The surface this nanobody covers is mostly β-sheet, with a neighbouring loop and some helical residues at its margins. It belongs to a DUF2007 domain-containing protein from Halovibrio. Every structure and binding effect described here comes from computation, and none has been measured.

Target sequence: MTQVVSATYNSTMQAVNAYDELISMDFPREKVFFDKDANVVKVIVPDPGQREAQEMLNRHEPVDVQITPYEE

Starting nanobody: QVKLEESGGGLVQAGRSLRLSCAASEHISSFYAMGWFRQAPGKERESVAVIRSSDGSTSYADSVKGRFTISRDNAKKTLYLQMNSLKPEDTAVYYCAAYPKDPSGKTSWGQGTQVTVSS

Structure prediction before any mutation:
Amino acid sequence: MTQVVSATYNSTMQAVNAYDELISMDFPREKVFFDKDANVVKVIVPDPGQREAQEMLNRHEPVDVQITPYEE
Amino acid sequence: QVKLEESGGGLVQAGRSLRLSCAASEHISSFYAMGWFRQAPGKERESVAVIRSSDGSTSYADSVKGRFTISRDNAKKTLYLQMNSLKPEDTAVYYCAAYPKDPSGKTSWGQGTQVTVSS
Repeated sequence: MTQVVSATYNSTMQAVNAYDELISMDFPREKVFFDKDANVVKVIVPDPGQREAQEMLNRHEPVDVQITPYEE
Repeated sequence: QVKLEESGGGLVQAGRSLRLSCAASEHISSFYAMGWFRQAPGKERESVAVIRSSDGSTSYADSVKGRFTISRDNAKKTLYLQMNSLKPEDTAVYYCAAYPKDPSGKTSWGQGTQVTVSS
């Protein structure tokens, strides 16, 4: 089962740092999304990978982190 | 396209309260979350509060915890921000935002409503 992990940050700088960490950790670029104007970083992961994604995103002190199902 | 329209802003003395509203053109089932942002002059836009579509749980920026409450009325497609104990530092344009379920989608924004807190 595939999920989207979405993190919202208070500042753009936090969001940029979170995005950069995901990319440095070899997450596929086509699975990582950054909406800069909204300070949101999203990553599509299978169930086994969601915990790692959450941990990375939480290191940057998000306002909210949410996991939602993704199909397709 | 999702349309969002904020209202309720104004001039208010420090220590007082305001309630912001955001009318949405779509039911909340179109989004995984909605939220409020604010932008003060010369500063970057910052996230203030988020409410999740799935279970209605809420999250807040540290600067507003205990003072602001995000809520929604699904039947009216309206998002609210109750702002208590306002401070001059809360002066900003406040924006309503809706987060699309499609991960490649862009966040939808309202036009903003000005809140000015005088000392």

Residues are numbered sequentially along each chain, without an antibody numbering scheme. In the starting model, CDR3 lies across the target's V4, F33, V40, K42 and I44 and reaches D35, A38 and Y70. CDR2 meets the strand carrying V63 to Q66, and CDR1 rests on S6 and Q66. The framework also takes part, contacting the target's N10, D37 and A38. Each step is compared with the baseline, the best design so far, which is initially this starting sequence.

## Step 1: D102→F

D102→F, in CDR3, sharply decreases predicted affinity. The aspartate only grazes the target's K42, and with phenylalanine the binder can no longer be placed with confidence. Losing a negative charge near that lysine may matter more than such light contact suggests, or the ring may disturb the loop.

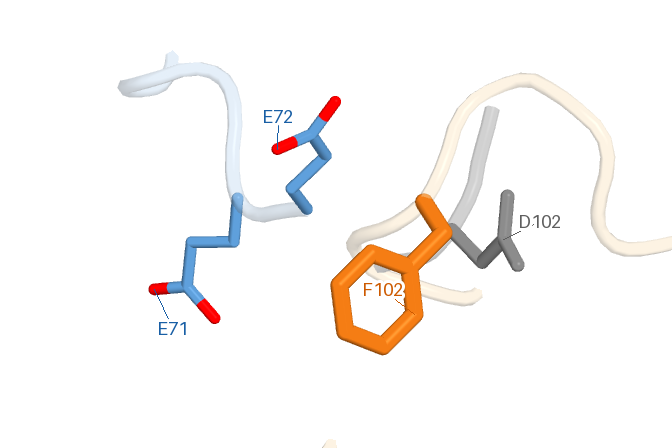
D102→F with the target's E71 and E72, showing the old side chain in gray, the new one in orange and target residues in blue. Dashes in these pictures mark polar contacts in a single prediction; the discussion ignores those that don't recur across predictions.

## Step 2: S104→D

With S104→D, also in CDR3, the design underperforms badly in silico. The serine packs against the target's F33, whereas the variant has no reliable binding mode. A carboxylate is costly to strip of water, and an aromatic neighbour would probably offer little in return.

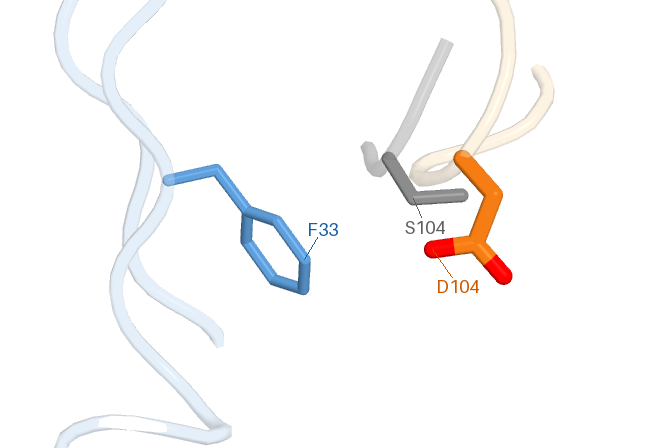
S104→D beside the target's F33, with the variant laid onto the earlier design's pose.

## Step 3: T107→N

The CDR3 mutation T107→N is predicted to be very harmful. Threonine hydrogen-bonds to the target's D35 through both backbone and side chain, and packs on A38. The asparagine variant's placement is uncertain. Although an amide can hydrogen-bond too, it has a different reach and lacks threonine's methyl group, so it may be unable to do both jobs.

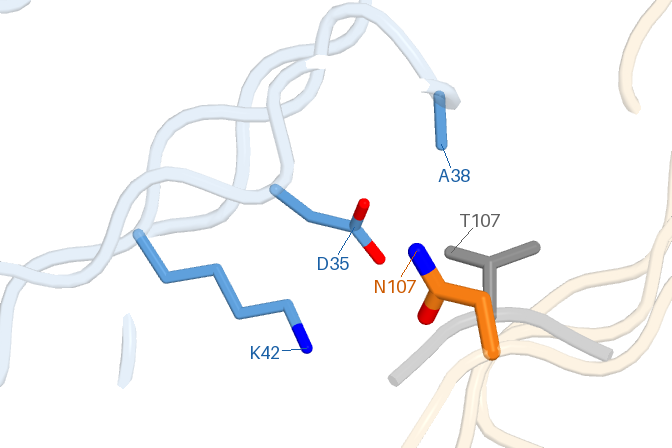
T107→N with the target's D35, A38 and K42, the variant overlaid on the earlier pose.

## Step 4: Y99→W/G105→W

Predicted affinity decreases steeply with Y99→W/G105→W. In the baseline's CDR3, Y99 packs on the target's V40, and G105 brushes D35 and K42. No convincing complex emerges with the tryptophans. Their bulk may overcrowd the loop, but the effect cannot be assigned to either one.

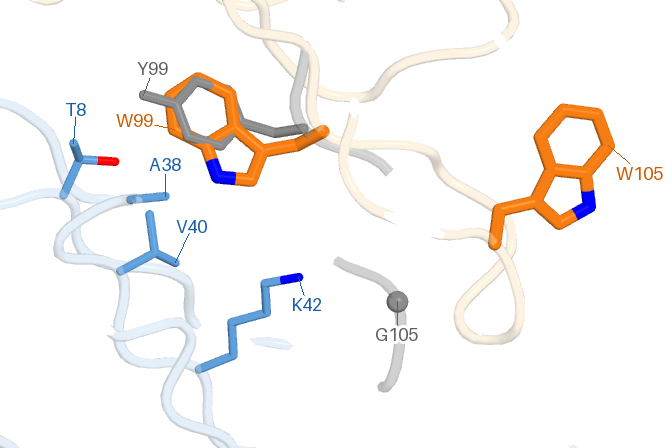
Y99→W/G105→W with the target's T8, A38, V40 and K42, the variant overlaid on the earlier pose.

## Step 5: A33→T

A33→T, in CDR1, underperforms by a wide margin in silico. Alanine makes only marginal contact with the target's Q66, yet threonine leaves the binding mode unresolved. The likely reading is that there is little room here for a branched side chain.

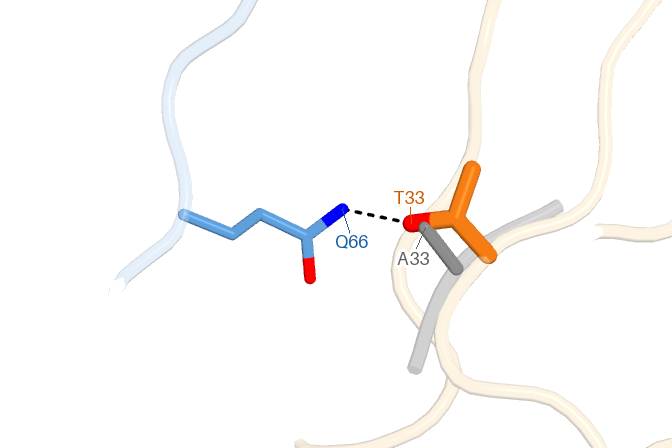
A33→T next to the target's Q66.

## Step 6: R52→K

In CDR2, R52→K brings a large decrease in predicted affinity. Arginine forms a salt bridge with the target's D64, hydrogen-bonds to the backbone of V65 and packs on Q66. Lysine preserves the charge but gives no dependable pose. This suggests a need for the broad, flat guanidinium group, which can engage several partners at once.

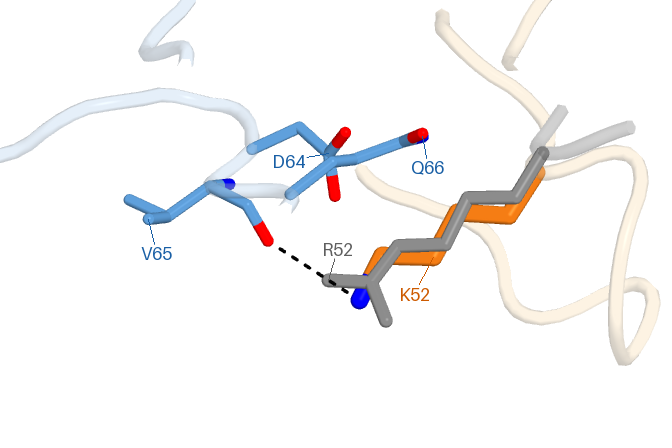
R52→K with the target's D64, V65 and Q66.

## Step 7: S59→Y

S59→Y, further along CDR2, is predicted to be strongly harmful. The serine sits against the target's V63 and D64, hydrogen-bonding to the backbone of the former and to the aspartate. With tyrosine, the complex is poorly defined. Its hydroxyl lies much farther from the backbone and probably overshoots these close partners.

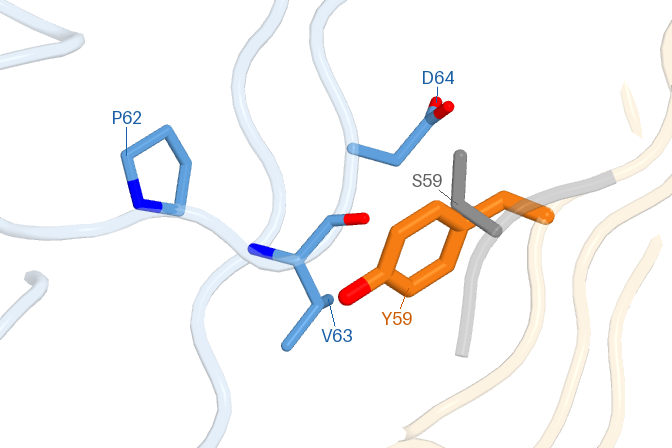
S59→Y with the target's P62, V63 and D64.

## Step 8: V50→H

The V50→H variant heavily underperforms the baseline in silico. This CDR2 valine packs on the target's D64, and no trustworthy pose is found once it is replaced. Histidine might seem a reasonable partner for an aspartate, but a rigid ring may fit this space less well than an aliphatic side chain.

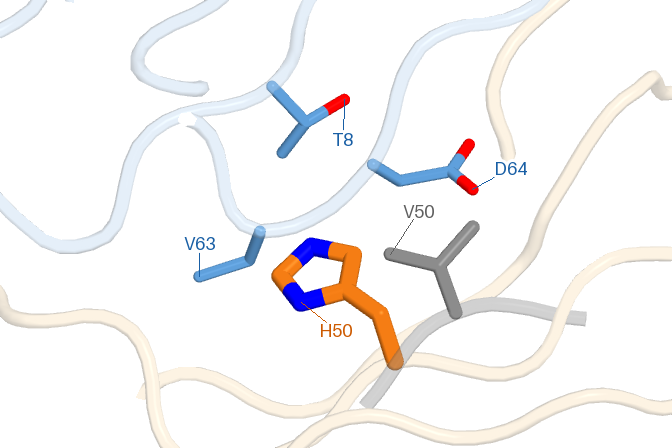
V50→H with the target's T8, V63 and D64.

## Step 9: R52→Y

With R52→Y, predicted affinity decreases greatly. Tyrosine cannot reproduce the salt bridge to the target's D64, and the model does not settle on a binding mode. Together with the lysine result, this suggests that arginine's charge and shape both count along the D64 to Q66 stretch.

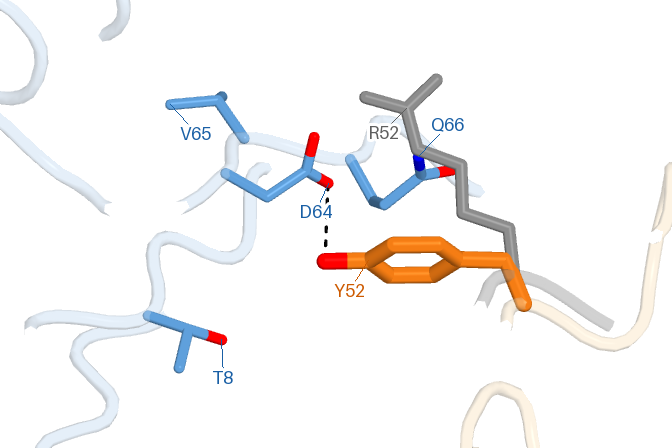
R52→Y with the target's T8, D64, V65 and Q66.

## Step 10: G105→R

G105→R on its own is predicted to do substantial harm. Glycine lies just within reach of the target's D35 and K42, while the arginine variant cannot be docked convincingly. Tryptophan here was also part of a much weaker design in silico, so CDR3 may need glycine's small size or backbone freedom. The original sequence remains the baseline.

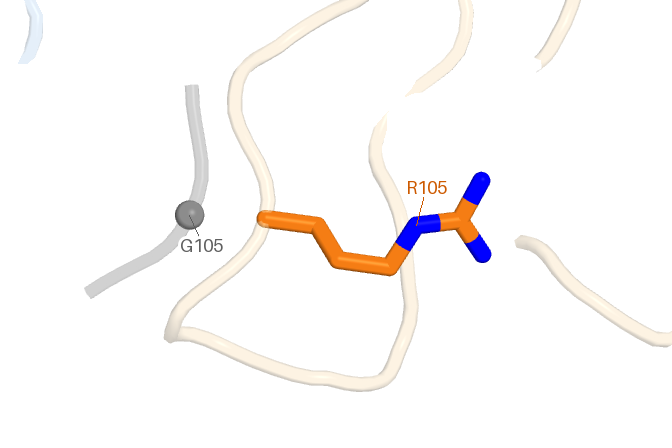
G105→R laid onto the earlier design's pose, with no target residue close enough to be drawn.

## Step 11: D102→E

D102→E increases predicted affinity and becomes the new baseline. Glutamate keeps the light contact with the target's K42 and also just reaches Y70. Unlike phenylalanine, it retains the negative charge, and its extra length may position that charge better. The contacts are too faint to establish this.

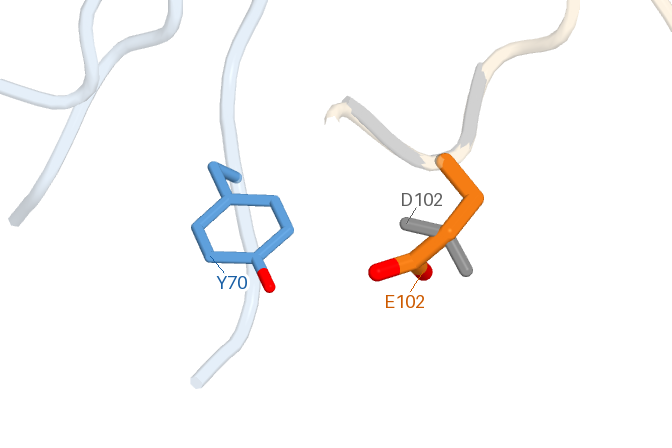
D102→E beside the target's Y70.

## Step 12: A33→G

Adding A33→G gives a design that outperforms the baseline in silico, and it is carried forward with E102. Glycine grazes the target's Q66 just as alanine does, so the contacts do not explain the gain. The order of glycine, then alanine, then threonine does suggest that less bulk suits this CDR1 position.

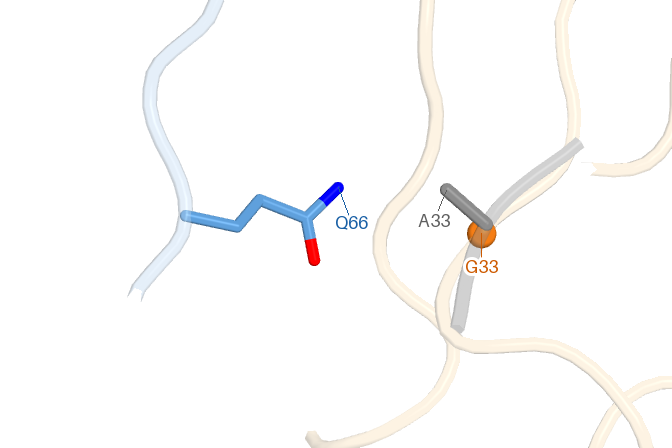
A33→G next to the target's Q66.

## Step 13: V50→I/Y99→F

The pair V50→I/Y99→F is predicted to be helpful, and both mutations join the baseline. I50 keeps valine's packing on the target's D64 and extends to T8. F99 packs on V40 as tyrosine did, suggesting that the hydroxyl is dispensable. Elsewhere, the binder's framework residue E44 gains a hydrogen bond to the backbone of the target's T12. Isoleucine's extra carbon may fill a gap, but neither mutation is tested alone, so the credit belongs to the pair.

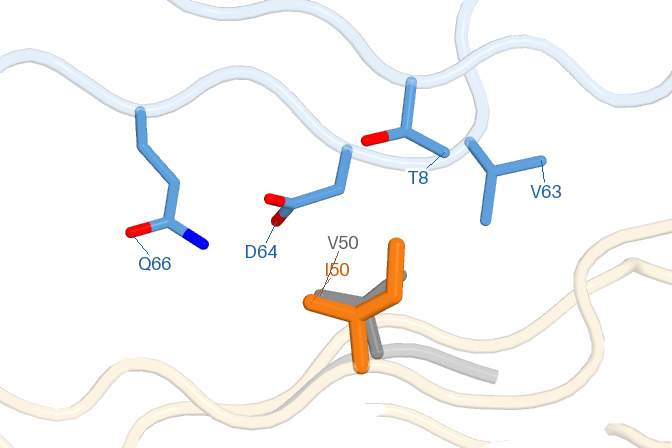
V50→I with the target's T8, V63, D64 and Q66.

## Step 14: P100→L

P100→L, in CDR3, causes a large decrease in predicted affinity. Proline scarcely contacts the target's K42, and leucine makes no consistent contact at all. The losses extend across the interface: the binder's P103 loses its backbone hydrogen bond to K42, R52 its bond to the V65 backbone, and E44 its packing on S11. Proline probably contributes by holding the loop in shape.

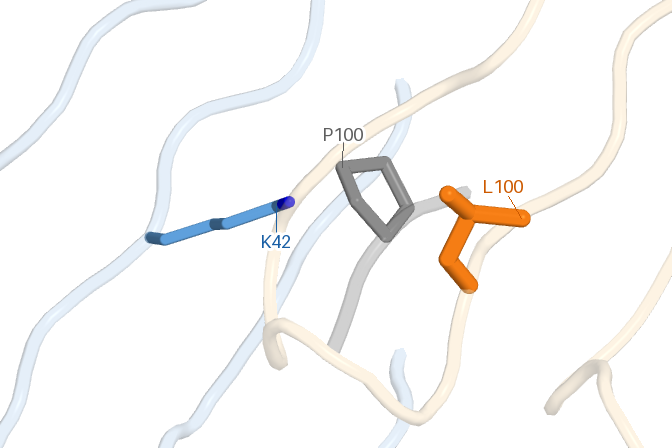
P100→L near the target's K42.

## Step 15: Y32→M

With Y32→M in CDR1, the design strongly underperforms in silico. Methionine still packs on the target's S6 and Q66, so the local contacts do not account for the result. Farther away, the binder's E44 loses its packing on S11 and its hydrogen bond to the T12 backbone, and the G105 backbone loses a hydrogen bond to K42 that the baseline has by now. The rigid tyrosine ring may help set the angle of the whole binder.

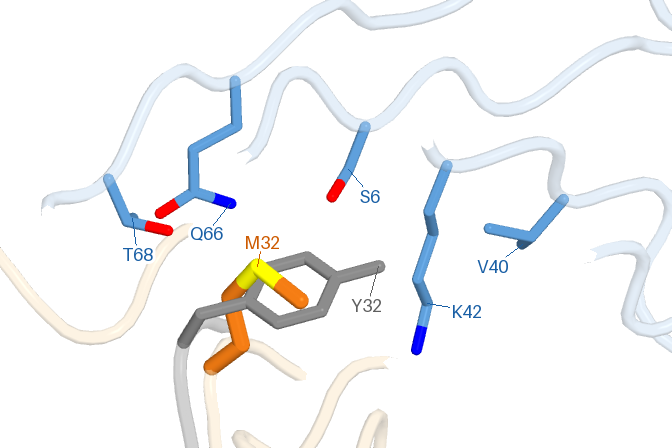
Y32→M with the target's S6, V40, K42, Q66 and T68.

## Step 16: I50→F

Predicted affinity decreases markedly with I50→F. Phenylalanine stays on the target's D64 but gives up T8, and the binder's E44 loses its packing on S11 and a hydrogen bond to T12. As with histidine, a ring seems to be the wrong shape for a space that accepts valine and isoleucine.

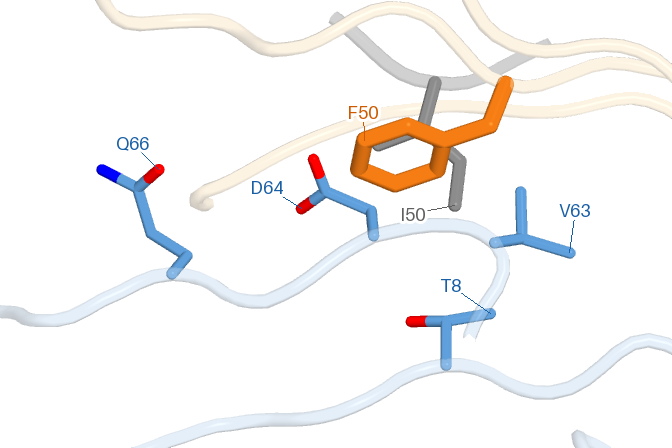
I50→F with the target's T8, V63, D64 and Q66.

## Step 17: Y32→S/S59→Y

Y32→S/S59→Y is predicted to be highly harmful. S32 has no lasting contact where tyrosine packed on the target's S6 and Q66. Y59 still packs on D64 but loses serine's hydrogen bond to it and the contact with V63. The binder's I50 also slips off D64, R52 loses its bond to the V65 backbone, and E44 leaves S11. The two effects cannot be separated here, although S59→Y alone fared poorly in an earlier background.

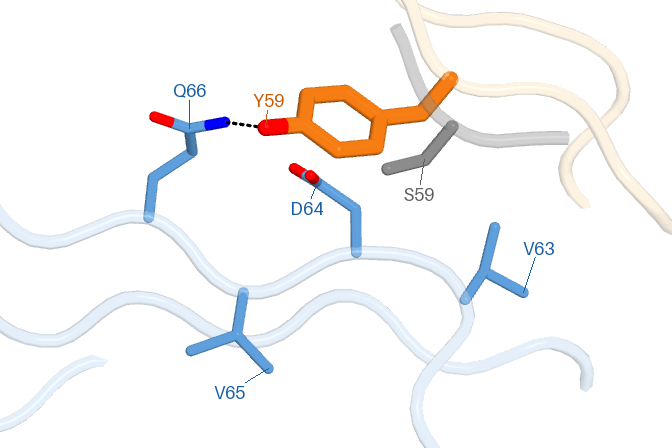
S59→Y with the target's V63, D64, V65 and Q66.

## The resulting design

The best design is the baseline from step 13, carrying A33→G/V50→I/Y99→F/D102→E. It far outperforms the starting nanobody in silico, and its interface is modelled with confidence.

Final sequence: QVKLEESGGGLVQAGRSLRLSCAASEHISSFYGMGWFRQAPGKERESVAIIRSSDGSTSYADSVKGRFTISRDNAKKTLYLQMNSLKPEDTAVYYCAAFPKEPSGKTSWGQGTQVTVSS

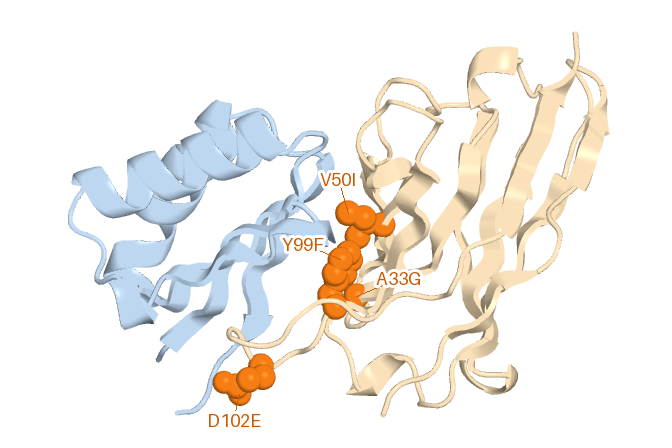
The whole final complex, with the target in pale blue, the binder in pale orange and side chains that differ from the start as orange spheres.

## What this target wants

Along the target's V63 to Q66 strand, the predictions favor arginine at binder position 52 for the salt bridge to D64, a small hydrogen-bonding serine at 59, and a branched aliphatic residue at 50, where isoleucine also reaches T8. In CDR1, they favor tyrosine at 32 against S6 and Q66, with glycine beside it at 33.

In CDR3, the favored pattern is phenylalanine or tyrosine at 99 over the target's V40, proline at 100, glutamate at 102 near K42, serine at 104 against F33, glycine at 105, and threonine at 107 for D35 and A38. The binder's P103 packs on the target's V4, F33, I44 and Y70. Framework residues E44, E46 and S47 engage the target's N10 to T12, F37 rests on A38, and W109 on D37 and A38. These framework positions and P103 are never varied, so their preferences are untested.

The predictions argue against rings at binder positions 50, 59 and 102, added bulk at 33 and 105, and a negative charge at 104. They also disfavor replacing Y32, R52, P100 or T107, even with similar residues such as lysine for arginine. What they favor is keeping the polar anchors and the loop's shape, with changes as small as one carbon or one hydroxyl around them.